A tyrosine, flanked by leucine and valine, sits on a helix near the N terminus of the target, the zinc-dependent sulfurtransferase SufU from Bacillus subtilis. A nanobody is modelled against this helix and a neighbouring acidic stretch. All structures and binding outcomes here come from computation, not measurement.

Target: MSFNANLDTLYRQVIMDHYKNPRNKGVLNDSIVVDMNNPTCGDRIRLTMKLDGDIVEDAKFEGEGCSISMASASMMTQAIKGKDIETALSMSKIFSDMMQGKEYDDSIDLGDIEALQGVSKFPARIKCATLSWKALEKGVAKEEGGN

Starting nanobody: EVQLVESGGGLVKPGGSLRLSCAASGFTLSSYHNAWFRQAPGKEREFVSAIGARGTTLYADSVKGRFTISRDNAKNSLYLQMNSLRAEDTAVYYCAARQSNGGILSILRPLDYWGQGTLVTVSS

A model of the two together, with the target as the first chain:
């Protein structure tokens, strides 16, 4: 069966769809703001989030970068919207394990993020894929710290 | 009762076009990931195209650029526009759906609902 060859092609199509048609692109007013950059890739992202108690009520991103970093931000914001913070951070841990090529908990719905699993084969791209997730972690830490 | 009913198959010459339709009843098609699969005689069923609940489209390499998947939510119907048909496109085409509790790539796992199939024959 040729699924393995077709599978890599399908992963690429999902990534390119999120790159060309990003979900949640924009900036939220009166929100938690995180700016992150990755000098290795030249990527930069601004993540803006609104929390309602423990729930990620809304999340948007702006930025410039490679298709991997922008698609990851699109996938991440889509996945965390409406989830509690603990679940969002669990997704970040699972994604980190995925990028390291480790076994990961597949009981949590990762949505389109599964298309990024092949990035683990390309160490130079891993930081691109993780940038938005680091922004999420920093944003949650800001809110917990009362800044 | 859930049903998926394909139509639009037939005999067409190489280079021709056909449009397949799939009417869904008993569930909301746009709440699911939707896909077309095909099975040629003596071969395993293979993925052709998908459209996700959230709108992402996927195509097998063998059909990309020639086939276009679409969905009409008001008619609860899925379509496959097939252009530049070739002899190797001859197959029974199936409409299928899977719950959208995973990403679009979950359409490569067992699907929840299948239609009966519609035959497409590309021959001179």
């Amino acid at each position: 069966m040729s699924f393995n060859a077709n599978l890599d092609t399908l992963y690429r199509q999902v990534i390119m769809d999120h790159y060309k048609n990003p979900r949640n692109k924009g900036v939220l007013n009166d929100s938690i703001v995180v700016d992150m950059n990755n000098p290795t890739c030249g990527d930069r992202i601004r993540l803006t989030m609104k929390l309602d108690g423990d729930i990620v009520e809304d999340a948007k991103f702006e930025g410039e970068g490679c298709s991997i970093s922008m698609a990851s931000a699109s996938m991440m914001t889509q996945a965390i919207k409406g989830k509690d913070i603990e679940t969002a951070l669990s997704m970040s841990k699972i994604f980190s394990d995925m990028m390291q090529g480790k076994e990961y908990d597949d009981s949590i719905d990762l949505g389109d993020i599964e298309a990024l699993q092949g990035v683990s084969k390309f160490p130079a791209r891993i930081k691109c894929a993780t940038l938005s997730w680091k922004a999420l972690e920093k944003g949650v830490a800001k809110e917990e710290g009362g800044n | 009762e859930v049903q998926l009913v394909e139509s639009g198959g037939g005999l067409v010459k190489p280079g021709g076009s056909l449009r397949l339709s799939c009417a869904a009843s008993g569930f909301t098609l746009s709440s699911y990931h939707n896909a077309w699969f095909r099975q040629a005689p003596g071969k395993e069923r293979e993925f052709v195209s998908a459209i996700g609940a959230r709108g992402t489209t996927l195509y097998a390499d063998s059909v990309k650029g020639r086939f276009t998947i679409s969905r009409d939510n008001a008619k609860n119907s899925l379509y496959l526009q097939m252009n530049s048909l070739r002899a190797e496109d001859t197959a029974v085409y199936y409409c299928a759906a899977r719950q959208s509790n995973g990403g679009i790539l979950s359409i490569l796992r067992p699907l929840d609902y299948w239609g009966q199939g519609t035959l497409v024959t590309v021959s001179s």

Numbering runs sequentially along each chain rather than following an antibody scheme. Each step mutates the best design so far.

## Step 1: R109H

Which way does predicted affinity move with R109H in CDR3?

Result: It stays put, and the starting design is kept. Arginine forms a salt bridge with target E114, which histidine only grazes. New contacts from binder L105 to target D112 and E114 may compensate.

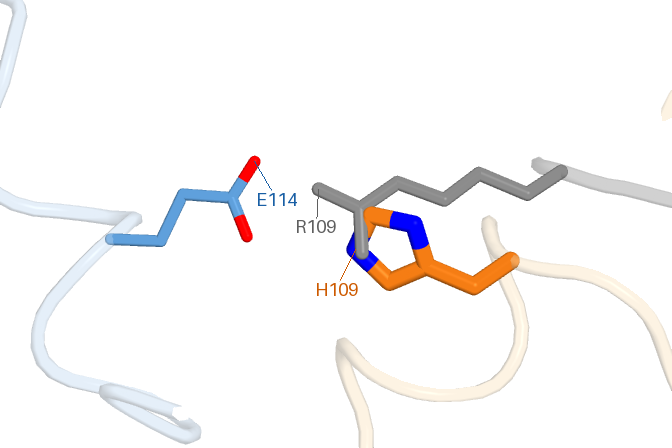
R109H beside target E114, with the old side chain gray, the new one orange and the target blue. Throughout, dashed lines are the polar contacts of just the one model drawn; a bond that most other predictions lack is treated as absent in the text.

## Step 2: L105I/R109L

What does the CDR3 pair L105I/R109L do to the modelled interaction?

Result: It loosens it, so both are dropped. Position 105 still meets target Y11 and V14 but trades A115 for L10, while leucine at 109 gives up the salt bridge. This step alone cannot separate their effects.

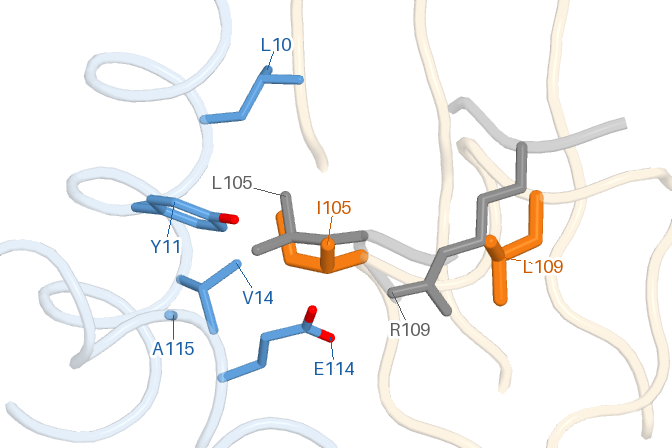
L105I/R109L with target L10, Y11, V14, E114 and A115.

## Step 3: R109K

Which label fits R109K: beneficial, detrimental or neutral?

Result: Neutral in the prediction, so arginine stays. Lysine keeps the positive charge yet loses the bridge to target E114 and merely brushes F3. The binder framework gains contacts with the target's N terminus.

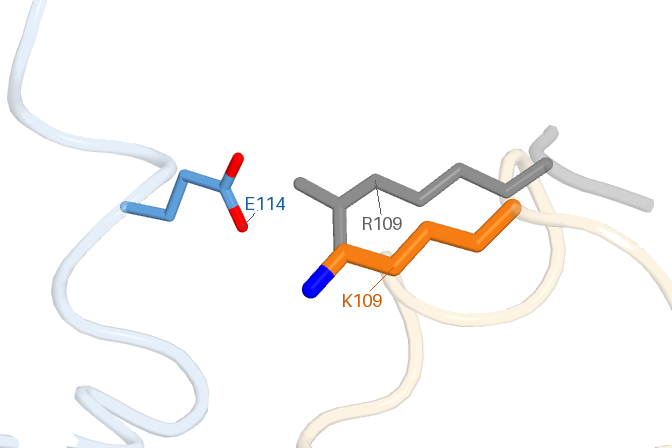
R109K with target E114.

## Step 4: S100N

Is S100N in CDR3 deleterious to predicted binding?

Result: No, it is neutral, and is not adopted. Neither serine nor asparagine makes lasting contact with the target, which probably explains the tolerance.

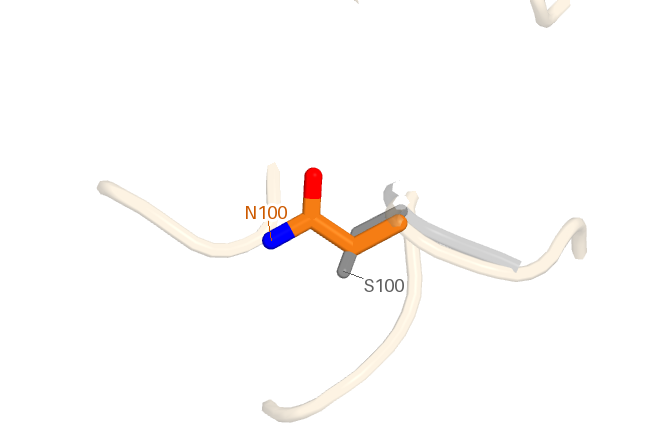
S100N, with the old binder overlaid on the new pose and no target residue near enough to draw.

## Step 5: L105I

Where does computed affinity go with L105I alone?

Result: Downward, so leucine stays. Leucine nestles against target Y11, V14 and A115; isoleucine loses A115 and adds L10 and E114. Both are hydrophobic, so branching nearer the backbone probably fits this patch less well. That could also explain step 2.

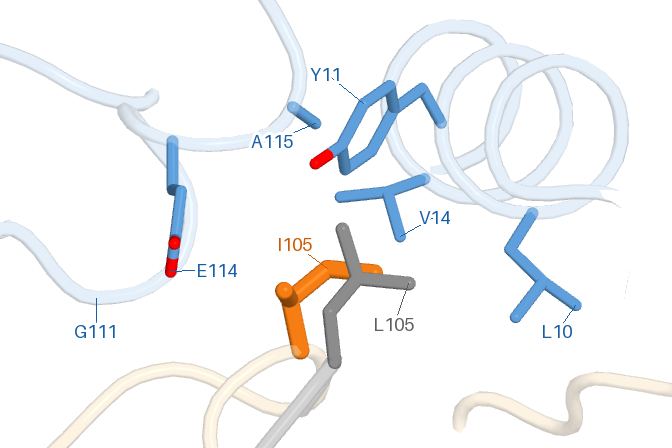
L105I among target L10, Y11, V14, E114 and A115.

## Step 6: R109Y

What does R109Y do to the predicted interaction?

Result: Nothing notable, and it is set aside. Tyrosine replaces the salt bridge with glancing contacts to target F3 and E114, while binder F37 and R45 settle against F3. The bridge again looks dispensable.

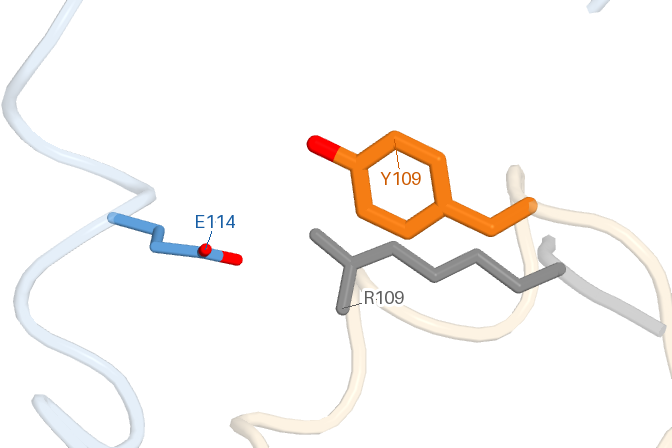
R109Y with target E114.

## Step 7: T56F

Is T56F in CDR2 beneficial, detrimental or neutral?

Result: Neutral, as modelled, and threonine remains. Its hydrogen bonds to target D17 and R23 give way to a ring lying against Q13, V14 and D17. Added packing may offset the lost polar bonds.

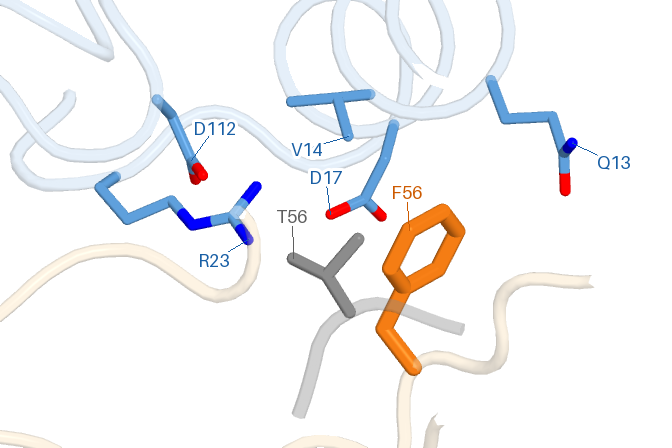
T56F with target Q13, V14, D17 and R23.

## Step 8: N101H

Does N101H in CDR3 harm predicted binding?

Result: No, it is neutral and is left behind. Asparagine skims target D109, whereas histidine rests against it and hydrogen-bonds to the backbone of target S107. The extra contacts bring no clear benefit.

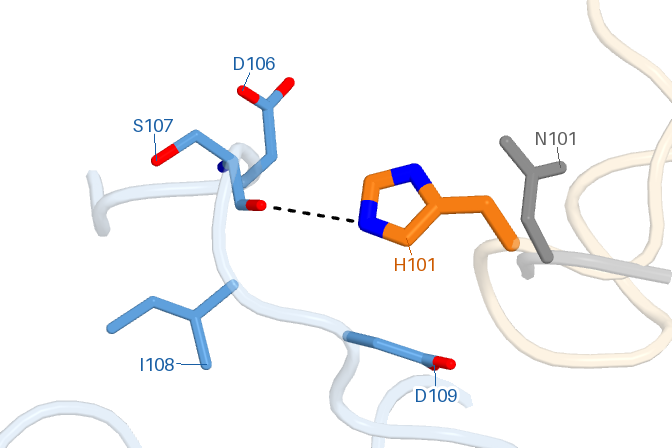
N101H with target D106, S107, I108 and D109.

## Step 9: G102I

Which way does predicted affinity move with G102I in CDR3?

Result: Upward, making this the best design so far. Glycine hardly reaches target D109, but isoleucine lies against A79, D109, L110 and G111, plausibly burying surface that glycine leaves open. Target D109 also gains a salt bridge from binder R98 and a hydrogen bond from binder S106.

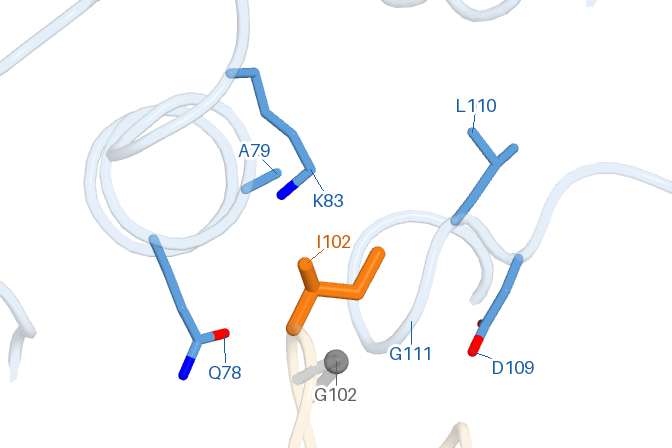
G102I with target A79, D109, L110 and G111, the old binder overlaid on the new pose.

## Step 10: R54L

What does R54L in CDR2 do to the modelled interaction?

Result: It probably loosens it, and is not kept. Arginine leans on target R23 despite their like charges; leucine only grazes target Q78. Binder I102 also loses target A79, so lost packing may outweigh any relief from repulsion here.

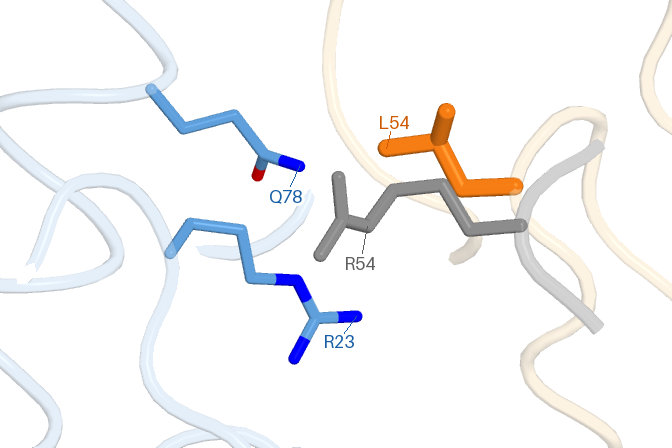
R54L with target R23 and Q78.

## Step 11: S106D

Which label suits S106D in CDR3: beneficial, detrimental or neutral?

Result: Neutral by prediction, so serine stays. A hydrogen bond to target D109 becomes a meeting of negative charges, and binder R98 loses its bridge. New contacts between binder I102 and target Q78 may balance this.

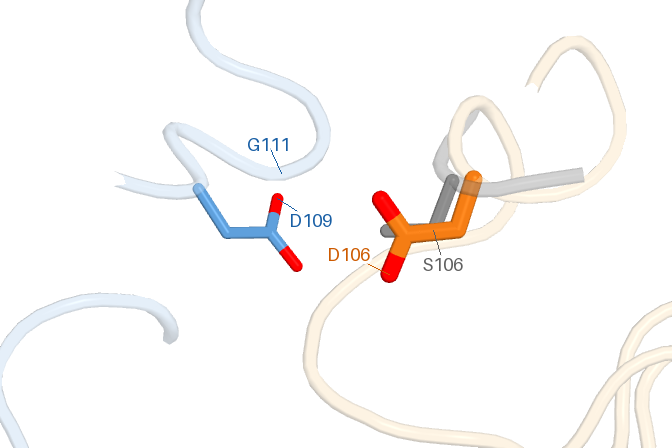
S106D with target D109 and G111.

## Step 12: R54L/Q99P

Is R54L/Q99P deleterious to computed binding?

Result: Yes, and both are discarded. Position 54 loses target R23, while position 99 in CDR3 has no stable target contact either way. Proline might distort the loop, but its effect is not isolated.

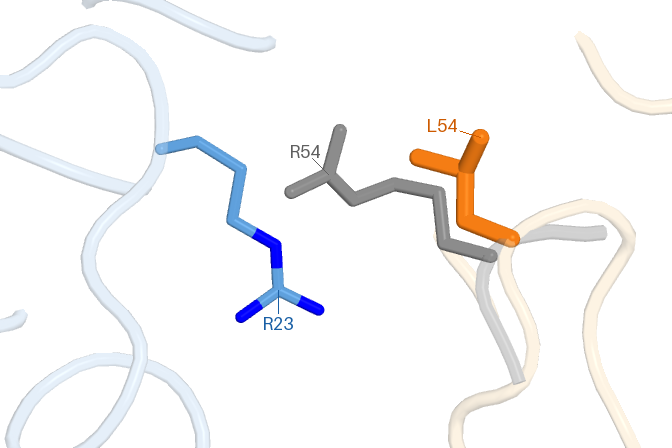
R54L with target R23.

## Step 13: L58N/Y59Q

Where does predicted affinity go with L58N/Y59Q in CDR2?

Result: Downward, so neither is kept. Leucine covers target Q13 and V14, whereas polar asparagine meets L10 instead. Position 59 loses its backbone hydrogen bond to target Q13, and binder T56 lets go of D17. Together the mutations seem to unseat CDR2 from the helix.

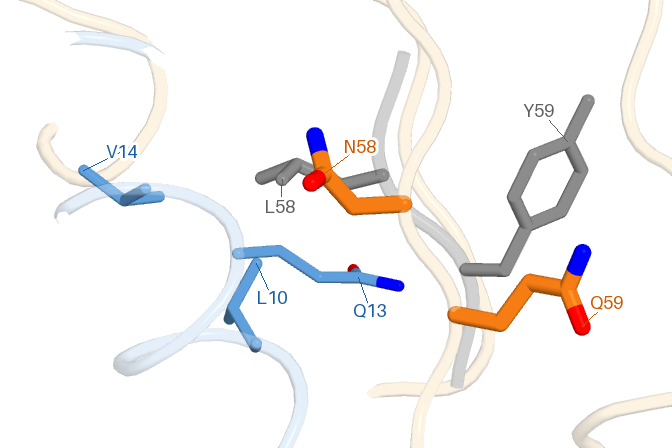
L58N/Y59Q with target L10, Q13 and V14.

## Step 14: L111A

What does L111A in CDR3 do to the modelled interaction?

Result: It tightens it slightly, and joins G102I in the best design so far. Neither side chain makes lasting contact with the target, so the contacts do not explain the gain.

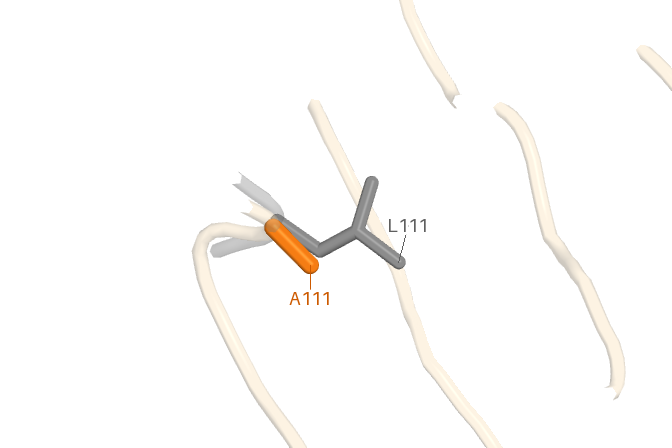
L111A, with no target residue near enough to draw.

## Step 15: H33N/N101E

Is H33N/N101E, spanning CDR1 and CDR3, beneficial, detrimental or neutral?

Result: Beneficial in the prediction, and both carry forward. Position 33 has no stable target contact before or after. At 101, asparagine skims target Q78, K81 and K83, and glutamate only Q78. The backbone of binder I102 gains a hydrogen bond to Q78. A negative charge may suit the nearby lysines, but neither mutation can be credited alone.

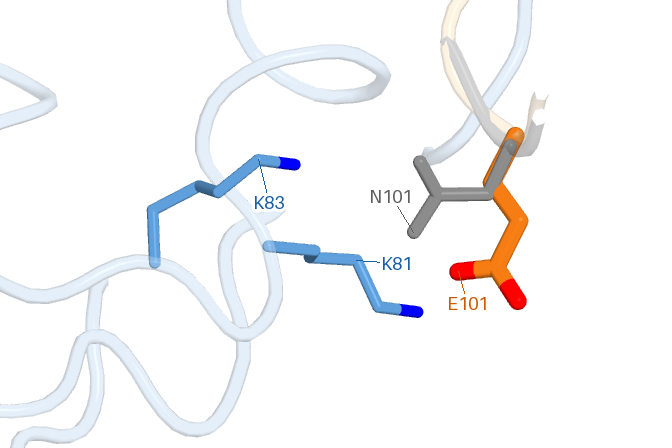
N101E with target K81 and K83.

## Step 16: R54L

Is R54L deleterious to predicted binding in this newer background?

Result: No, here it is neutral, and arginine is retained. Packing against target R23 fades to light contact with R23 and Q78. A new salt bridge from binder R109 to target D106 may compensate, so the probable cost in step 10 seems to depend on context.

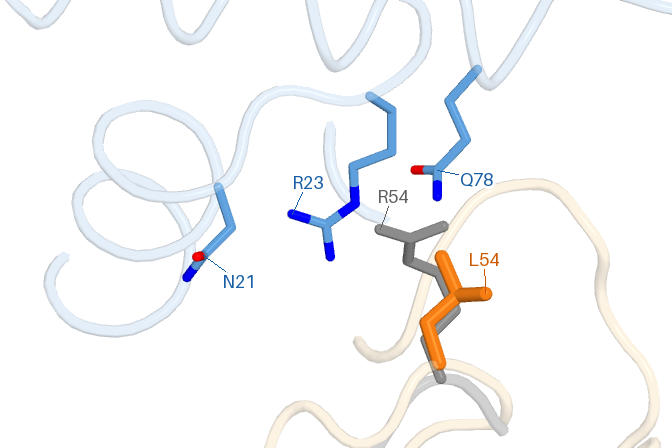
R54L with target N21, R23 and Q78.

## Step 17: I102G

Which way does computed affinity move with the reversion I102G?

Result: Slightly downward, so isoleucine stays. Glycine keeps the backbone hydrogen bonds to target Q78 and D112 but loses the packing against A79, D109, L110 and G111, suggesting that the side chain itself helps. A new bridge from binder E101 to target K83 may soften the loss.

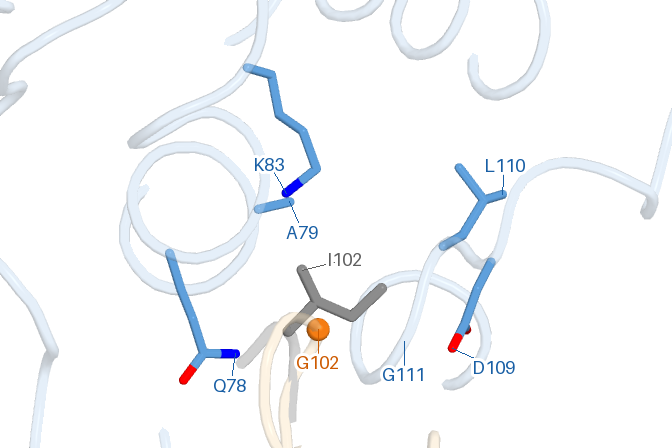
I102G with target Q78, A79, D109, L110 and G111.

## Step 18: G103L/R109F

What does G103L/R109F in CDR3 do to the predicted interaction?

Result: It loosens it greatly, and both are rejected. Beforehand, glycine lightly touches target Q78 and D112, and arginine bridges to target D109 and E114. Afterward, the binder cannot be placed reliably, so no contacts can be read. Earlier tolerance at 109 hints that bulk at 103 is the problem, but that tolerance comes from another background, and neither mutation is tested alone.

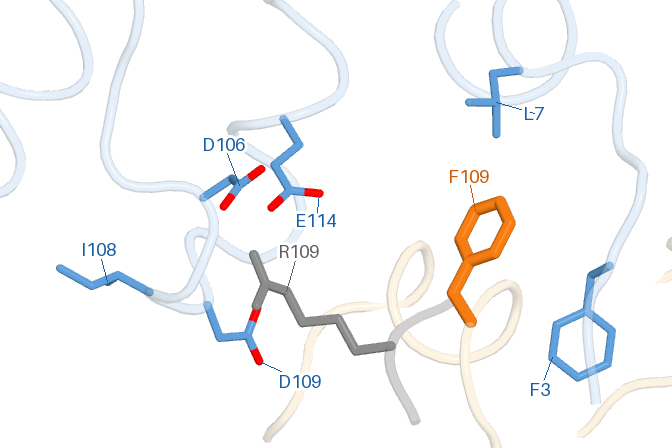
R109F with target F3, D106, D109 and E114.

## Step 19: R54T

Which label fits R54T: beneficial, detrimental or neutral?

Result: Neutral, as computed, and it is not adopted. The short, uncharged threonine scarcely reaches target R23. It removes both packing and charge repulsion, which may roughly cancel.

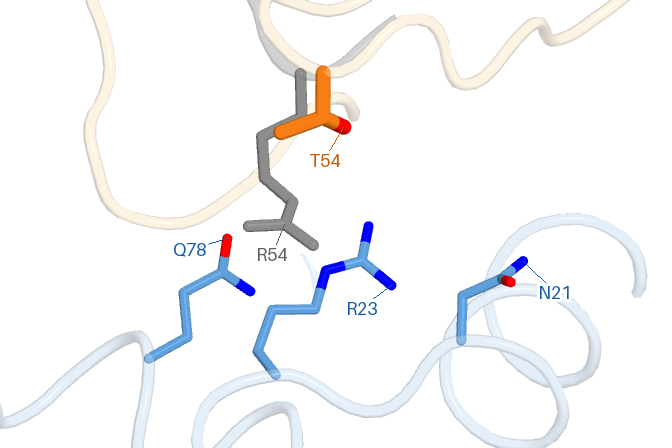
R54T with target N21, R23 and Q78.

## The design and its interface

The overall best design carries H33N/N101E/G102I/L111A and is predicted to bind far better than the start, with a confidently modelled interface.

Final nanobody: EVQLVESGGGLVKPGGSLRLSCAASGFTLSSYNNAWFRQAPGKEREFVSAIGARGTTLYADSVKGRFTISRDNAKNSLYLQMNSLRAEDTAVYYCAARQSEIGILSILRPADYWGQGTLVTVSS

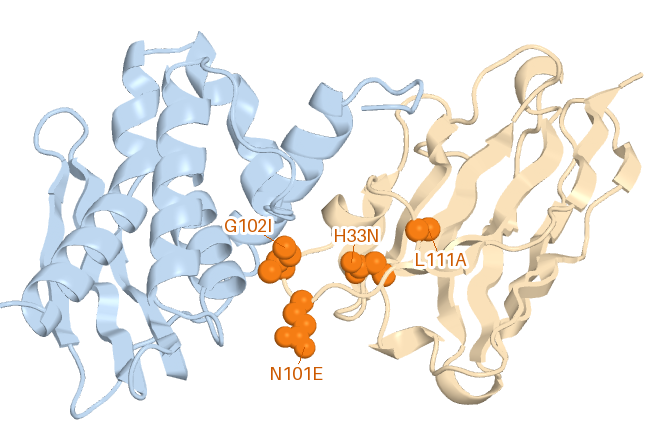
The final complex, with the target pale blue, the binder pale orange and the mutated side chains as orange spheres.

On the target's N-terminal helix, the predictions favor leucine at binder position 105, against Y11, V14 and A115. They also favor keeping binder L58 and Y59 together, one covering target Q13 and V14 and the other bonding to Q13 through its backbone.

At the acidic stretch, they favor a hydrophobic side chain, here isoleucine, at binder position 102, against target A79 and D109 through G111. Around it, the CDR3 backbone bonds to target D112, while binder R98, S106 and R109 offer positive or polar partners to target D109. H33N/N101E helps as a pair and L111A helps slightly, for uncertain reasons.

Binder positions 56, 100, 106 and 109 tolerate the single mutations tried, as does 54 in the final background. The predictions favor avoiding L105I, the polar pair L58N/Y59Q, R54L/Q99P and, above all, G103L/R109F.